# Side-chain replacements in an antibody Fv against Prp

The target is the ribosomal processing cysteine protease Prp from Agathobacter.

Target sequence: MITVTIYQRCNNQHKEIIGYEMKGHAGYAESGFDIYCSAVSVLAITTANSLEQIAHVSIKEKESDGYLKIQITDEPNEASQILLQSMILGLKGILNDNGKKFLKVNFEEV

Starting Fv, numbered sequentially along each chain: VH: QVKLVQSGAEVKKPGASVKVSCKASGYNIEDYYIAWVRQAPGQGLEWIGEILPALDVINYAQKFQGRATMTADTSTSTVYMELSSLRSEDTAVYYCARWNHSAPRSDVWGQGTTVTVSS VL: DIQMTQSPSSLSASVGDRVTITCQASQDIYGELNWYQQKPGKAPKLLIYYATDLQSGVPSRFSGSGSGTDYTFTISSLQPEDIATYYCQQTYGAESTFGGGTKVEIK

Folding the sequences together gives this model.
């Protein structure tokens, strides 16, 4: 099971995505898991690089085997939110393309 | 305060359908999985499925695939579970519950809806 | 799907006794296991998540342990208010499944 958590904060009228976390279980060998794990990993890593290199926001990254956590550490901007929404669109695409068996997505308010 | 309030008890005949509602308050239903769990009289808990409205994700237990239909109406903050082709074995209390696959830190359950299937 | 075998199906113990309930999964679930308490006529209440983590507001006499396929739920000193049915639940698979339950009664 791959689990992605989207961290958001909300005022009365607006949601901002301020980070995300990806967890996978090492040693899960069910057929097709490696493909979905790779797809989610590429989305998560590309988004992290794009936040820094394209949106020019500062991030804090924690990474270990089967784990990635990203936090935006300065003020989010419009470009960062577009990139994060693009990642979420990709996750939805994976879920709708037979990924529901291998991927769960959560939203958390911080 | 997060609350889940379910529709009232139902009595149905075999072959009919039932649609149970679960109205949420105190949070945005788009962002959380709502699971449906049932319990037949004197029996254990049985997971039926779950819905995540924000991403249009619905997972059914294989046993209920083709008979259960879950929907959400975000404008009324309400989730529905419809079970078709009812049998006497479907007599149970049906619960909705909000949960988080990463950490179920906010375990919130509806009060349950009794569905009785009898001729 | 992942089958959960819970033991025993019922038990009777005295106030103050240590009570132990076990669940065995049909495959490794990597600690993705919850324990619930259910009293008659009520919805289940989460006690333990991730096999070992105590839910907020749950008394410390409740604990969980285990890994892999084998998990244990313990009440260190049984109280009268602990009369209930207890269920394990795995959340690792695409379909979640519950153990058969353990009815706990006071002698």
């Amino acid at each position: 099971m791959i689990t992605v958590t989207i961290y958001q904060r909300c005022n009365n009228q607006h949601k901002e995505i301020i980070g995300y976390e990806m967890k996978g279980h090492a040693g899960y060998a069910e057929s097709g898991f490696d493909i979905y794990c790779s797809a989610v990993s590429v989305l998560a890593i590309t988004t992290a690089n794009s936040l820094e290199q394209i949106a020019h926001v500062s991030i804090k990254e924690k990474e270990s085997d089967g784990y990635l956590k990203i936090q935006i550490t300065d003020e989010p901007n419009e470009a960062s939110q577009i990139l994060l929404q693009s990642m979420i669109l990709g996750l939805k695409g994976i879920l709708n393309d037979n990924g529901k068996k291998f991927l769960k997505v959560n939203f958390e308010e911080v | 305060q997060v609350k889940l309030v379910q529709s009232g008890a139902e009595v149905k005949k075999p072959g009919a359908s039932v649609k149970v509602s679960c109205k949420a308050s105190g949070y945005n239903i788009e962002d959380y999985y709502i699971a449906w769990v049932r319990q037949a009289p004197g029996q254990g808990l049985e997971w039926i499925g779950e819905i995540l409205p924000a991403l249009d994700v619905i997972n059914y237990a294989q046993k209920f695939q083709g008979r259960a239909t879950m929907t959400a109406d975000t404008s009324t903050s309400t989730v529905y579970m419809e079970l078709s082709s009812l049998r006497s074995e479907d007599t149970a209390v049906y619960y909705c519950a909000r949960w988080n696959h990463s950490a179920p830190r906010s375990d919130v359950w509806g009060q349950g809806t009794t569905v009785t299937v009898s001729s | 799907d992942i089958q959960m075998t819970q033991s025993p199906s019922s038990l009777s113990a005295s106030v103050g006794d240590r009570v132990t309930i076990t669940c065995q999964a049909s495959q490794d679930i990597y600690g993705e296991l919850n324990w619930y308490q259910q009293k008659p006529g009520k919805a289940p209440k989460l006690l333990i998540y991730y096999a070992t983590d105590l839910q907020s507001g749950v008394p410390s006499r409740f604990s969980g342990s285990g890994s892999g396929t084998d998990y244990t739920f313990t009440i260190s000193s049984l109280q009268p208010e602990d009369i209930a049915t207890y269920y394990c639940q795995q959340t690792y698979g695409a379909e979640s499944t519950f153990g058969g339950g353990t009815k706990v009664e006071i002698k």

Nothing here has been measured: the structures and the effects on binding all come from computational prediction.

## The target's strands and helices

The first mutant combines heavy Y33S with light Y50R, and predicted binding is much weaker than for its parent, the starting design. Heavy Y33, in CDR-H1, hydrogen-bonds to the backbone of target V105, while light Y50, in CDR-L2, only grazes target K23. Serine is probably too short to reach that backbone, and arginine brings positive charge near a lysine. The mutant cannot be placed reliably on the target, so both explanations are inferences.

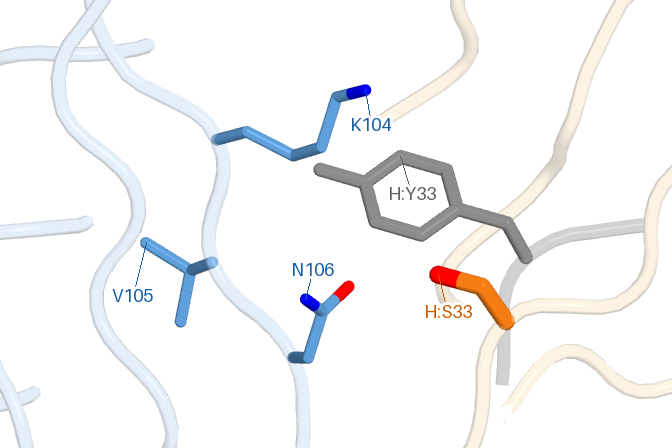
Heavy Y33S is shown near target K104, V105 and N106, with the old side chain gray, the new one orange and target residues blue. In every panel, a dashed line is a polar contact in that particular model; the text goes by what most predictions agree on, which may be fewer bonds.

Heavy L52I with heavy V57W, both in CDR-H2, is expected to reduce affinity sharply. In the parent, heavy L52 skims target V105, and heavy V57 rests against the helical target residues L95 and K100. The model finds no convincing arrangement for the mutant. Tryptophan may be too bulky for the valine's place, although isoleucine's branch near the backbone could also disturb the loop.

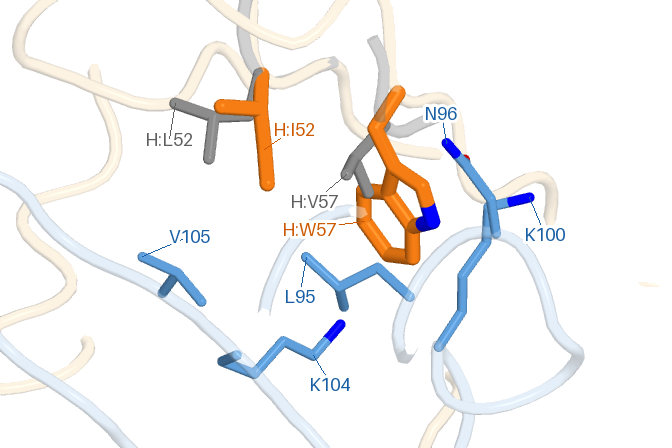
Heavy V57W and L52I are overlaid on the parent's pose, near target L95, N96, K100, K104 and V105.

## Target H25 and the surrounding contacts

The pairing of heavy A54L and light Y30S is predicted to impair binding. Heavy A54, in CDR-H2, lies against target F107, and light Y30, in CDR-L1, lies against H25 in a target loop. Leucine needs more room than alanine, and serine gives up the ring that covers the histidine. Either could matter, but the mutant's position is too uncertain to tell.

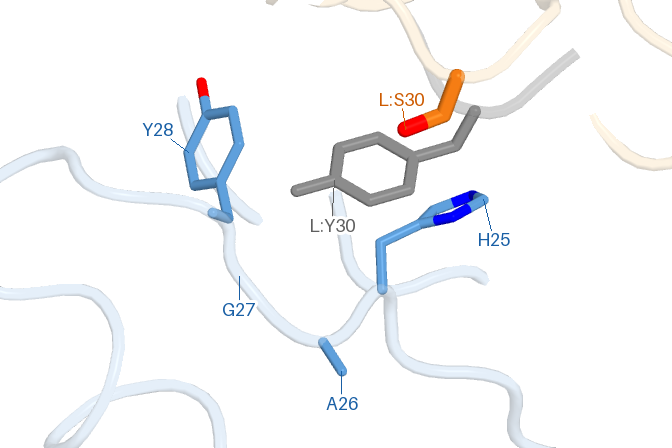
Light Y30S is drawn beside target H25, A26, G27 and Y28.

When light Y30S comes with heavy E50Q instead, the mutant is predicted to be strongly deleterious. Heavy E50, in CDR-H2, forms a salt bridge with target K104, which neutral glutamine cannot reproduce despite its similar shape. No dependable complex emerges, and the cost of removing the charge cannot be separated from that of removing the ring.

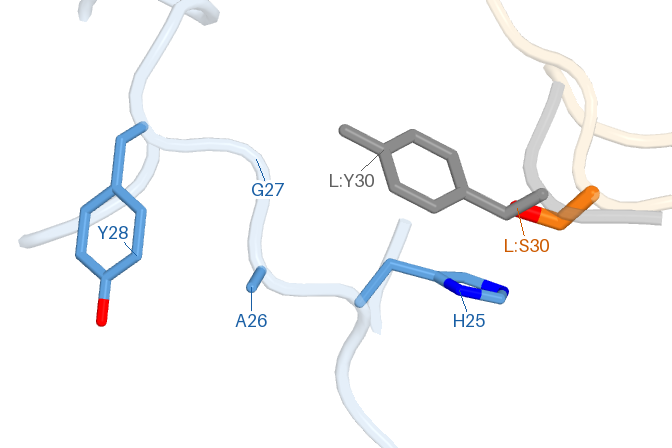
Light Y30S, here in the mutant with heavy E50Q, appears with target H25, A26, G27 and Y28.

Heavy D31T together with light Y92E is expected to enhance affinity. In CDR-L3, light Y92 leans on target M1 and H25, whereas the glutamate hydrogen-bonds to H25 and the M1 backbone. In CDR-H1, threonine keeps heavy D31's contact with target F107 but gives up a hydrogen bond to Q8 and a salt bridge with K15.

Elsewhere, the backbones of light T91 and G93 gain hydrogen bonds to target K104. Heavy E50 loses its salt bridge to that lysine, and heavy S102 loses its hydrogen bonds to target T5 and N106. The new light-chain bonds may outweigh these losses, though neither replacement is tested alone. This mutant becomes the parent.

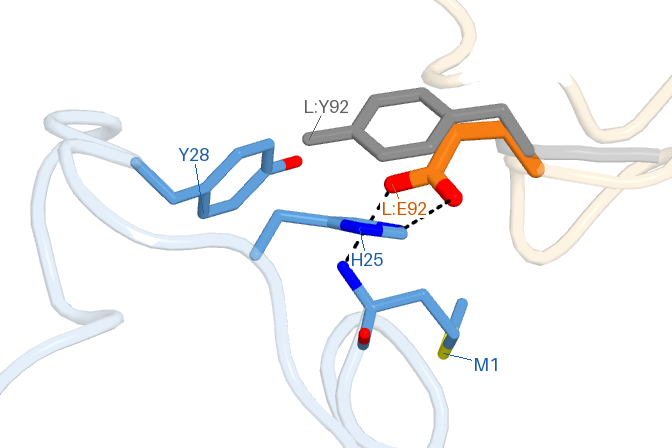
Light Y92E is shown with target M1, H25 and Y28.

With heavy S102Y and light E92Q, predicted binding is far weaker. In the parent, heavy S102 in CDR-H3 sits against target N106 and hydrogen-bonds to E108, a space that tyrosine may overfill. Glutamine at light 92 remains polar but lacks the charge that may strengthen the bonds to target M1 and H25. The mutant has no trustworthy pose in which to check either idea.

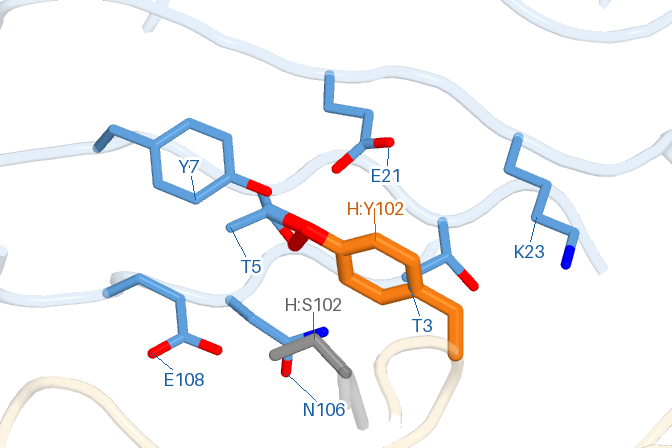
Heavy S102Y is shown among target T3, T5, Y7, E21, K23, N106 and E108.

Combining heavy A54F with light Y30D is expected to hurt considerably. Phenylalanine makes fuller contact with target F107 than the parent's alanine does. Aspartate, however, touches only target H25, where light Y30 covers both H25 and Y28. Target K104 also trades the light T91 and G93 backbones for heavy E50. An added hydrophobic contact does not ensure a better prediction for the whole interface.

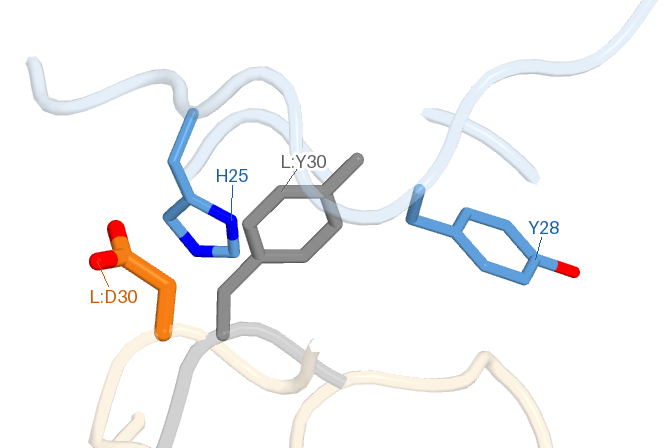
Light Y30D is drawn next to target H25 and Y28.

Light Y30R plus light A94Y is predicted to be deleterious. Arginine stays against target H25 and hydrogen-bonds to its backbone, but loses Y28. In CDR-L3, tyrosine settles on target K100, where alanine only brushes M1, K100, K101 and K104. The heavy E50 salt bridge returns, while light E92 loses its bond to target H25 and light T91 and G93 lose theirs to K104. Disturbing CDR-L3 may cost more than the new contacts supply.

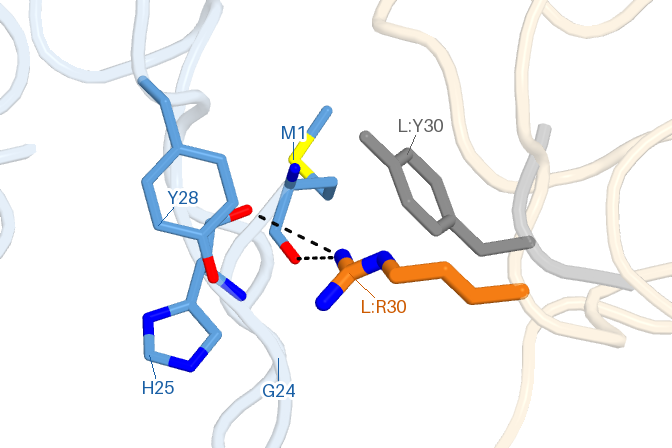
Light Y30R is shown near target M1, G24, H25 and Y28.

## Around target K100 to E108

For heavy H101Y with light A94P, predicted binding is stronger. Like the histidine, the CDR-H3 tyrosine lies against target K104 and hydrogen-bonds through its backbone to N106. Proline makes firmer contact with target K101 than alanine does. Heavy I58 gains a backbone hydrogen bond to target K100, and heavy N59 moves against the same lysine.

Target K104 again trades the light T91 and G93 backbones for heavy E50. Since that exchange also occurs in deleterious mutants, it cannot explain the outcome by itself. Proline may stiffen CDR-L3, and tyrosine may cover the lysine's hydrocarbon stem better. Both replacements are carried forward in the new parent.

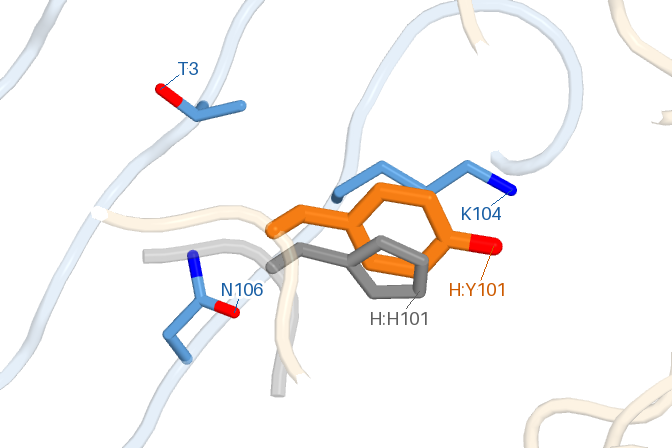
Heavy H101Y is drawn with target T3, K104 and N106.

The CDR-H1 pair heavy Y32L and heavy Y33V is predicted to impair binding severely. Heavy Y32 only grazes target F107, and leucine makes no lasting contact. Heavy Y33 rests on target K104 and bonds to the V105 backbone, whereas valine merely brushes V105 and N106. Heavy L52 gains contact with target F107, but the contacts of heavy E50 with K104, heavy L55 with L95 and heavy I58 with K100 disappear. As with serine earlier, a short side chain at heavy 33 seems unable to do the tyrosine's work.

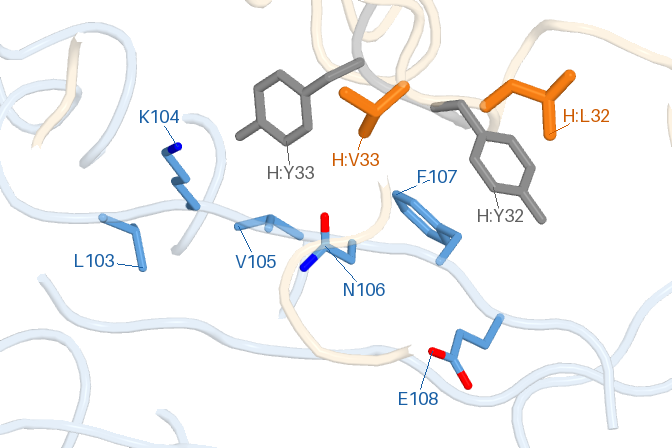
Heavy Y33V and Y32L are shown along target L103 to E108.

Affinity is expected to fall with heavy V57N and heavy N100L. Asparagine keeps valine's contact with target L95, though it is a polar partner for a leucine. In CDR-H3, leucine cannot make heavy N100's hydrogen bond to target E108 and only skims N106. Heavy Y101 swaps its backbone bond to target N106 for simple contact, and heavy I58 and N59 release K100. A new bond from the heavy S102 backbone to target K23 apparently fails to compensate.

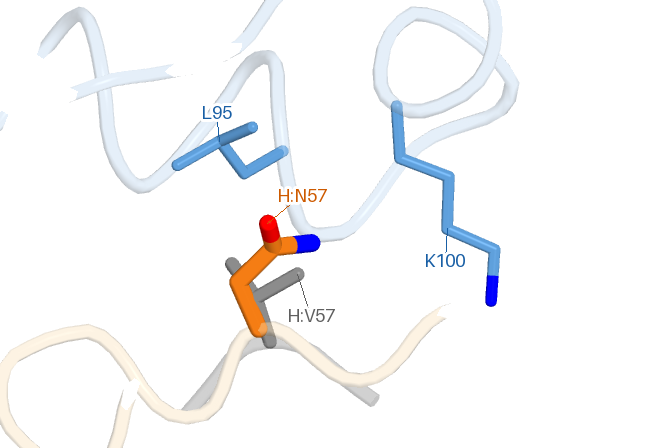
Heavy V57N appears beside target L95 and K100.

Heavy E50F with light Y30T is expected to hurt greatly. Phenylalanine puts a nonpolar ring where the parent has a salt bridge to target K104, and threonine offers target H25 less surface than tyrosine does. The model cannot settle on a complex. The result echoes heavy E50Q with light Y30S, but again the two positions change together.

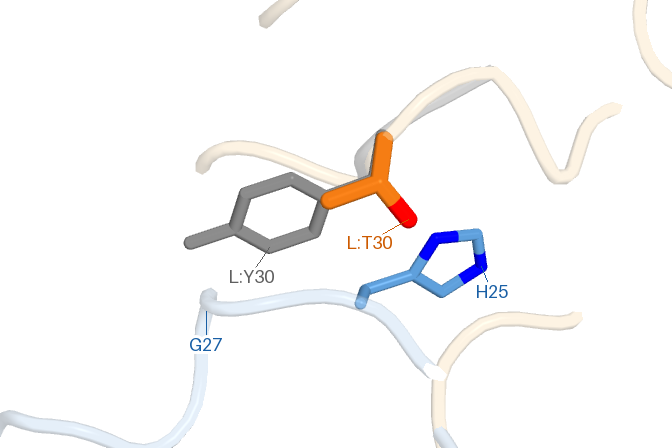
Light Y30T is superimposed on the parent's pose, near target H25 and G27.

## The hydrophobic patch and the edges of the interface

Predicted binding becomes much weaker with heavy L55R and light P94Y. Heavy L55, in CDR-H2, nestles among target K92, L95, V105 and F107, bridging a helix and a strand. Arginine would bring charge into this largely hydrophobic patch, next to a lysine. Tyrosine at light 94 replaces the compact ring that touches target K101. Both are plausible liabilities, though no reliable pose is available.

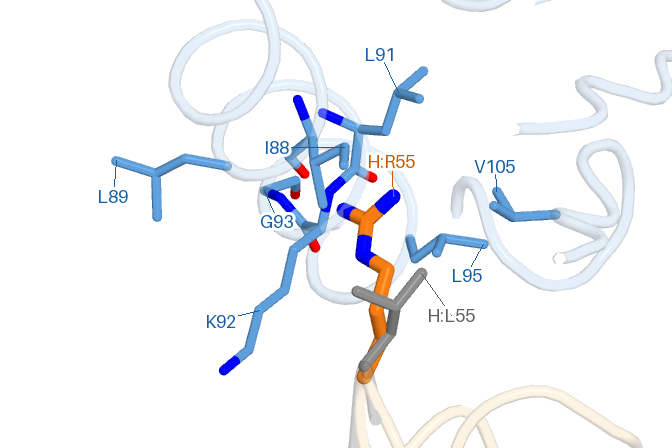
Heavy L55R is overlaid on the parent's pose, among target I88, L89, L91, K92, G93, L95 and V105.

Heavy Y32F with light Y30W is predicted to be neutral, and the parent is retained. Phenylalanine loses heavy Y32's marginal contact with target F107, while tryptophan rests on target H25 as tyrosine does. Light E92 shifts its packing from target M1 to Y28. Of the mutants at light 30, only this one keeps an aromatic ring and holds its ground, suggesting that a ring suits the position.

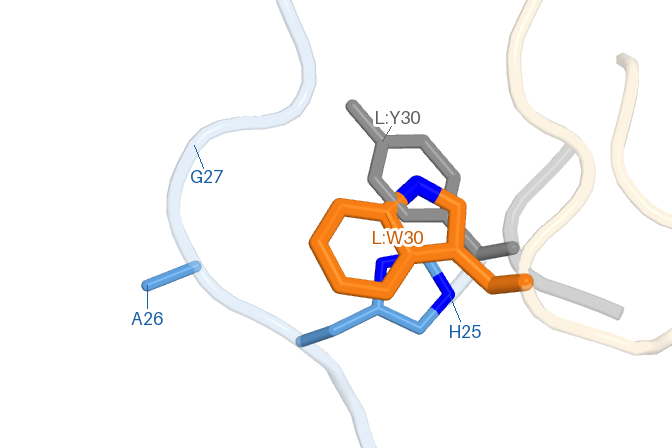
Light Y30W is shown with target H25, A26 and G27.

The combination of heavy L55P and light E32I is expected to reduce affinity substantially. Proline keeps target K92 but loses L95, V105 and F107. In CDR-L1, isoleucine loses light E32's faint contact with target H25. Heavy D56 loses its salt bridge to target K92, and heavy S102 leaves N106. New hydrogen bonds, from the heavy A54 backbone to target K92 and from heavy S102 to T5, and contact between heavy V57 and target K100 seem poor compensation for uncovering the hydrophobic patch.

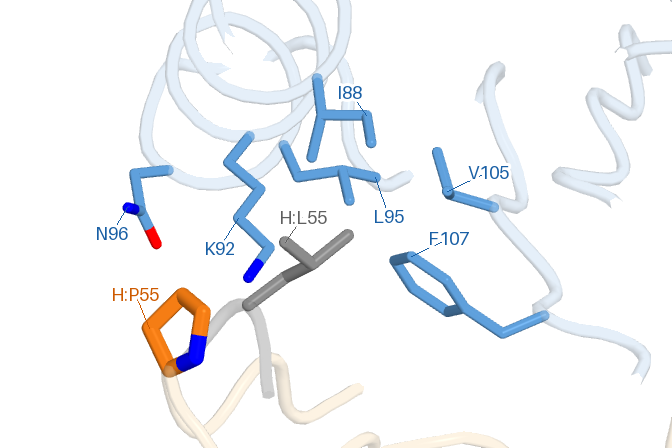
Heavy L55P is drawn near target I88, K92, L95, N96, V105 and F107.

Heavy I58Y with light E32K is predicted to be deleterious. Heavy I58, in CDR-H2, bonds to target K100 through its backbone, whereas the tyrosine only grazes that lysine, perhaps because the loop shifts. At light 32, the charge reversal exchanges a faint contact with target H25 for faint ones with M1 and T3. These small changes explain the outcome only in part.

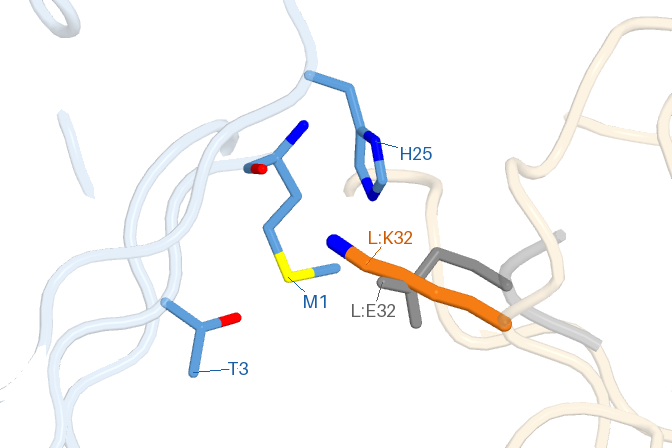
Light E32K is shown near target M1, T3 and H25.

## What the target wants from a binder

The best design carries heavy D31T, heavy H101Y, light Y92E and light A94P. Its predicted binding is much stronger than that of the starting design, and its interface is modelled with moderate confidence.

Final Fv: VH: QVKLVQSGAEVKKPGASVKVSCKASGYNIETYYIAWVRQAPGQGLEWIGEILPALDVINYAQKFQGRATMTADTSTSTVYMELSSLRSEDTAVYYCARWNYSAPRSDVWGQGTTVTVSS VL: DIQMTQSPSSLSASVGDRVTITCQASQDIYGELNWYQQKPGKAPKLLIYYATDLQSGVPSRFSGSGSGTDYTFTISSLQPEDIATYYCQQTEGPESTFGGGTKVEIK

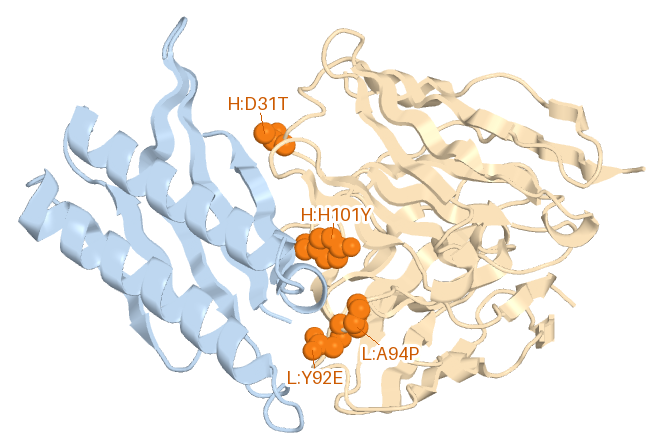
The whole final complex is shown with the target pale blue, the binder pale orange and the side chains that differ from the start as orange spheres.

Because the replacements come in pairs, preferences at single positions remain inferences. Along the target strand from K104 to E108, the predictions favor tyrosines at heavy 33 and 101, glutamate at heavy 50 facing K104, and small polar side chains at heavy 100 and 102 for E108. Threonine at heavy 31 suffices against target F107.

Toward the helices, they favor leucine at heavy 55 in the hydrophobic patch, valine at heavy 57 on target L95 and proline at light 94 against K101. Heavy D56 pairs with target K92, while heavy N59 and the heavy I58 backbone hold K100. Near target M1 and H25, the preference is for glutamate at light 92 and an aromatic ring at light 30.

The predictions argue against shortening heavy Y33, removing the charge of heavy E50, placing arginine or proline at heavy 55, and giving up the ring at light 30. They also disfavor added bulk at heavy 54, 57, 58 and 102, and tyrosine at light 94.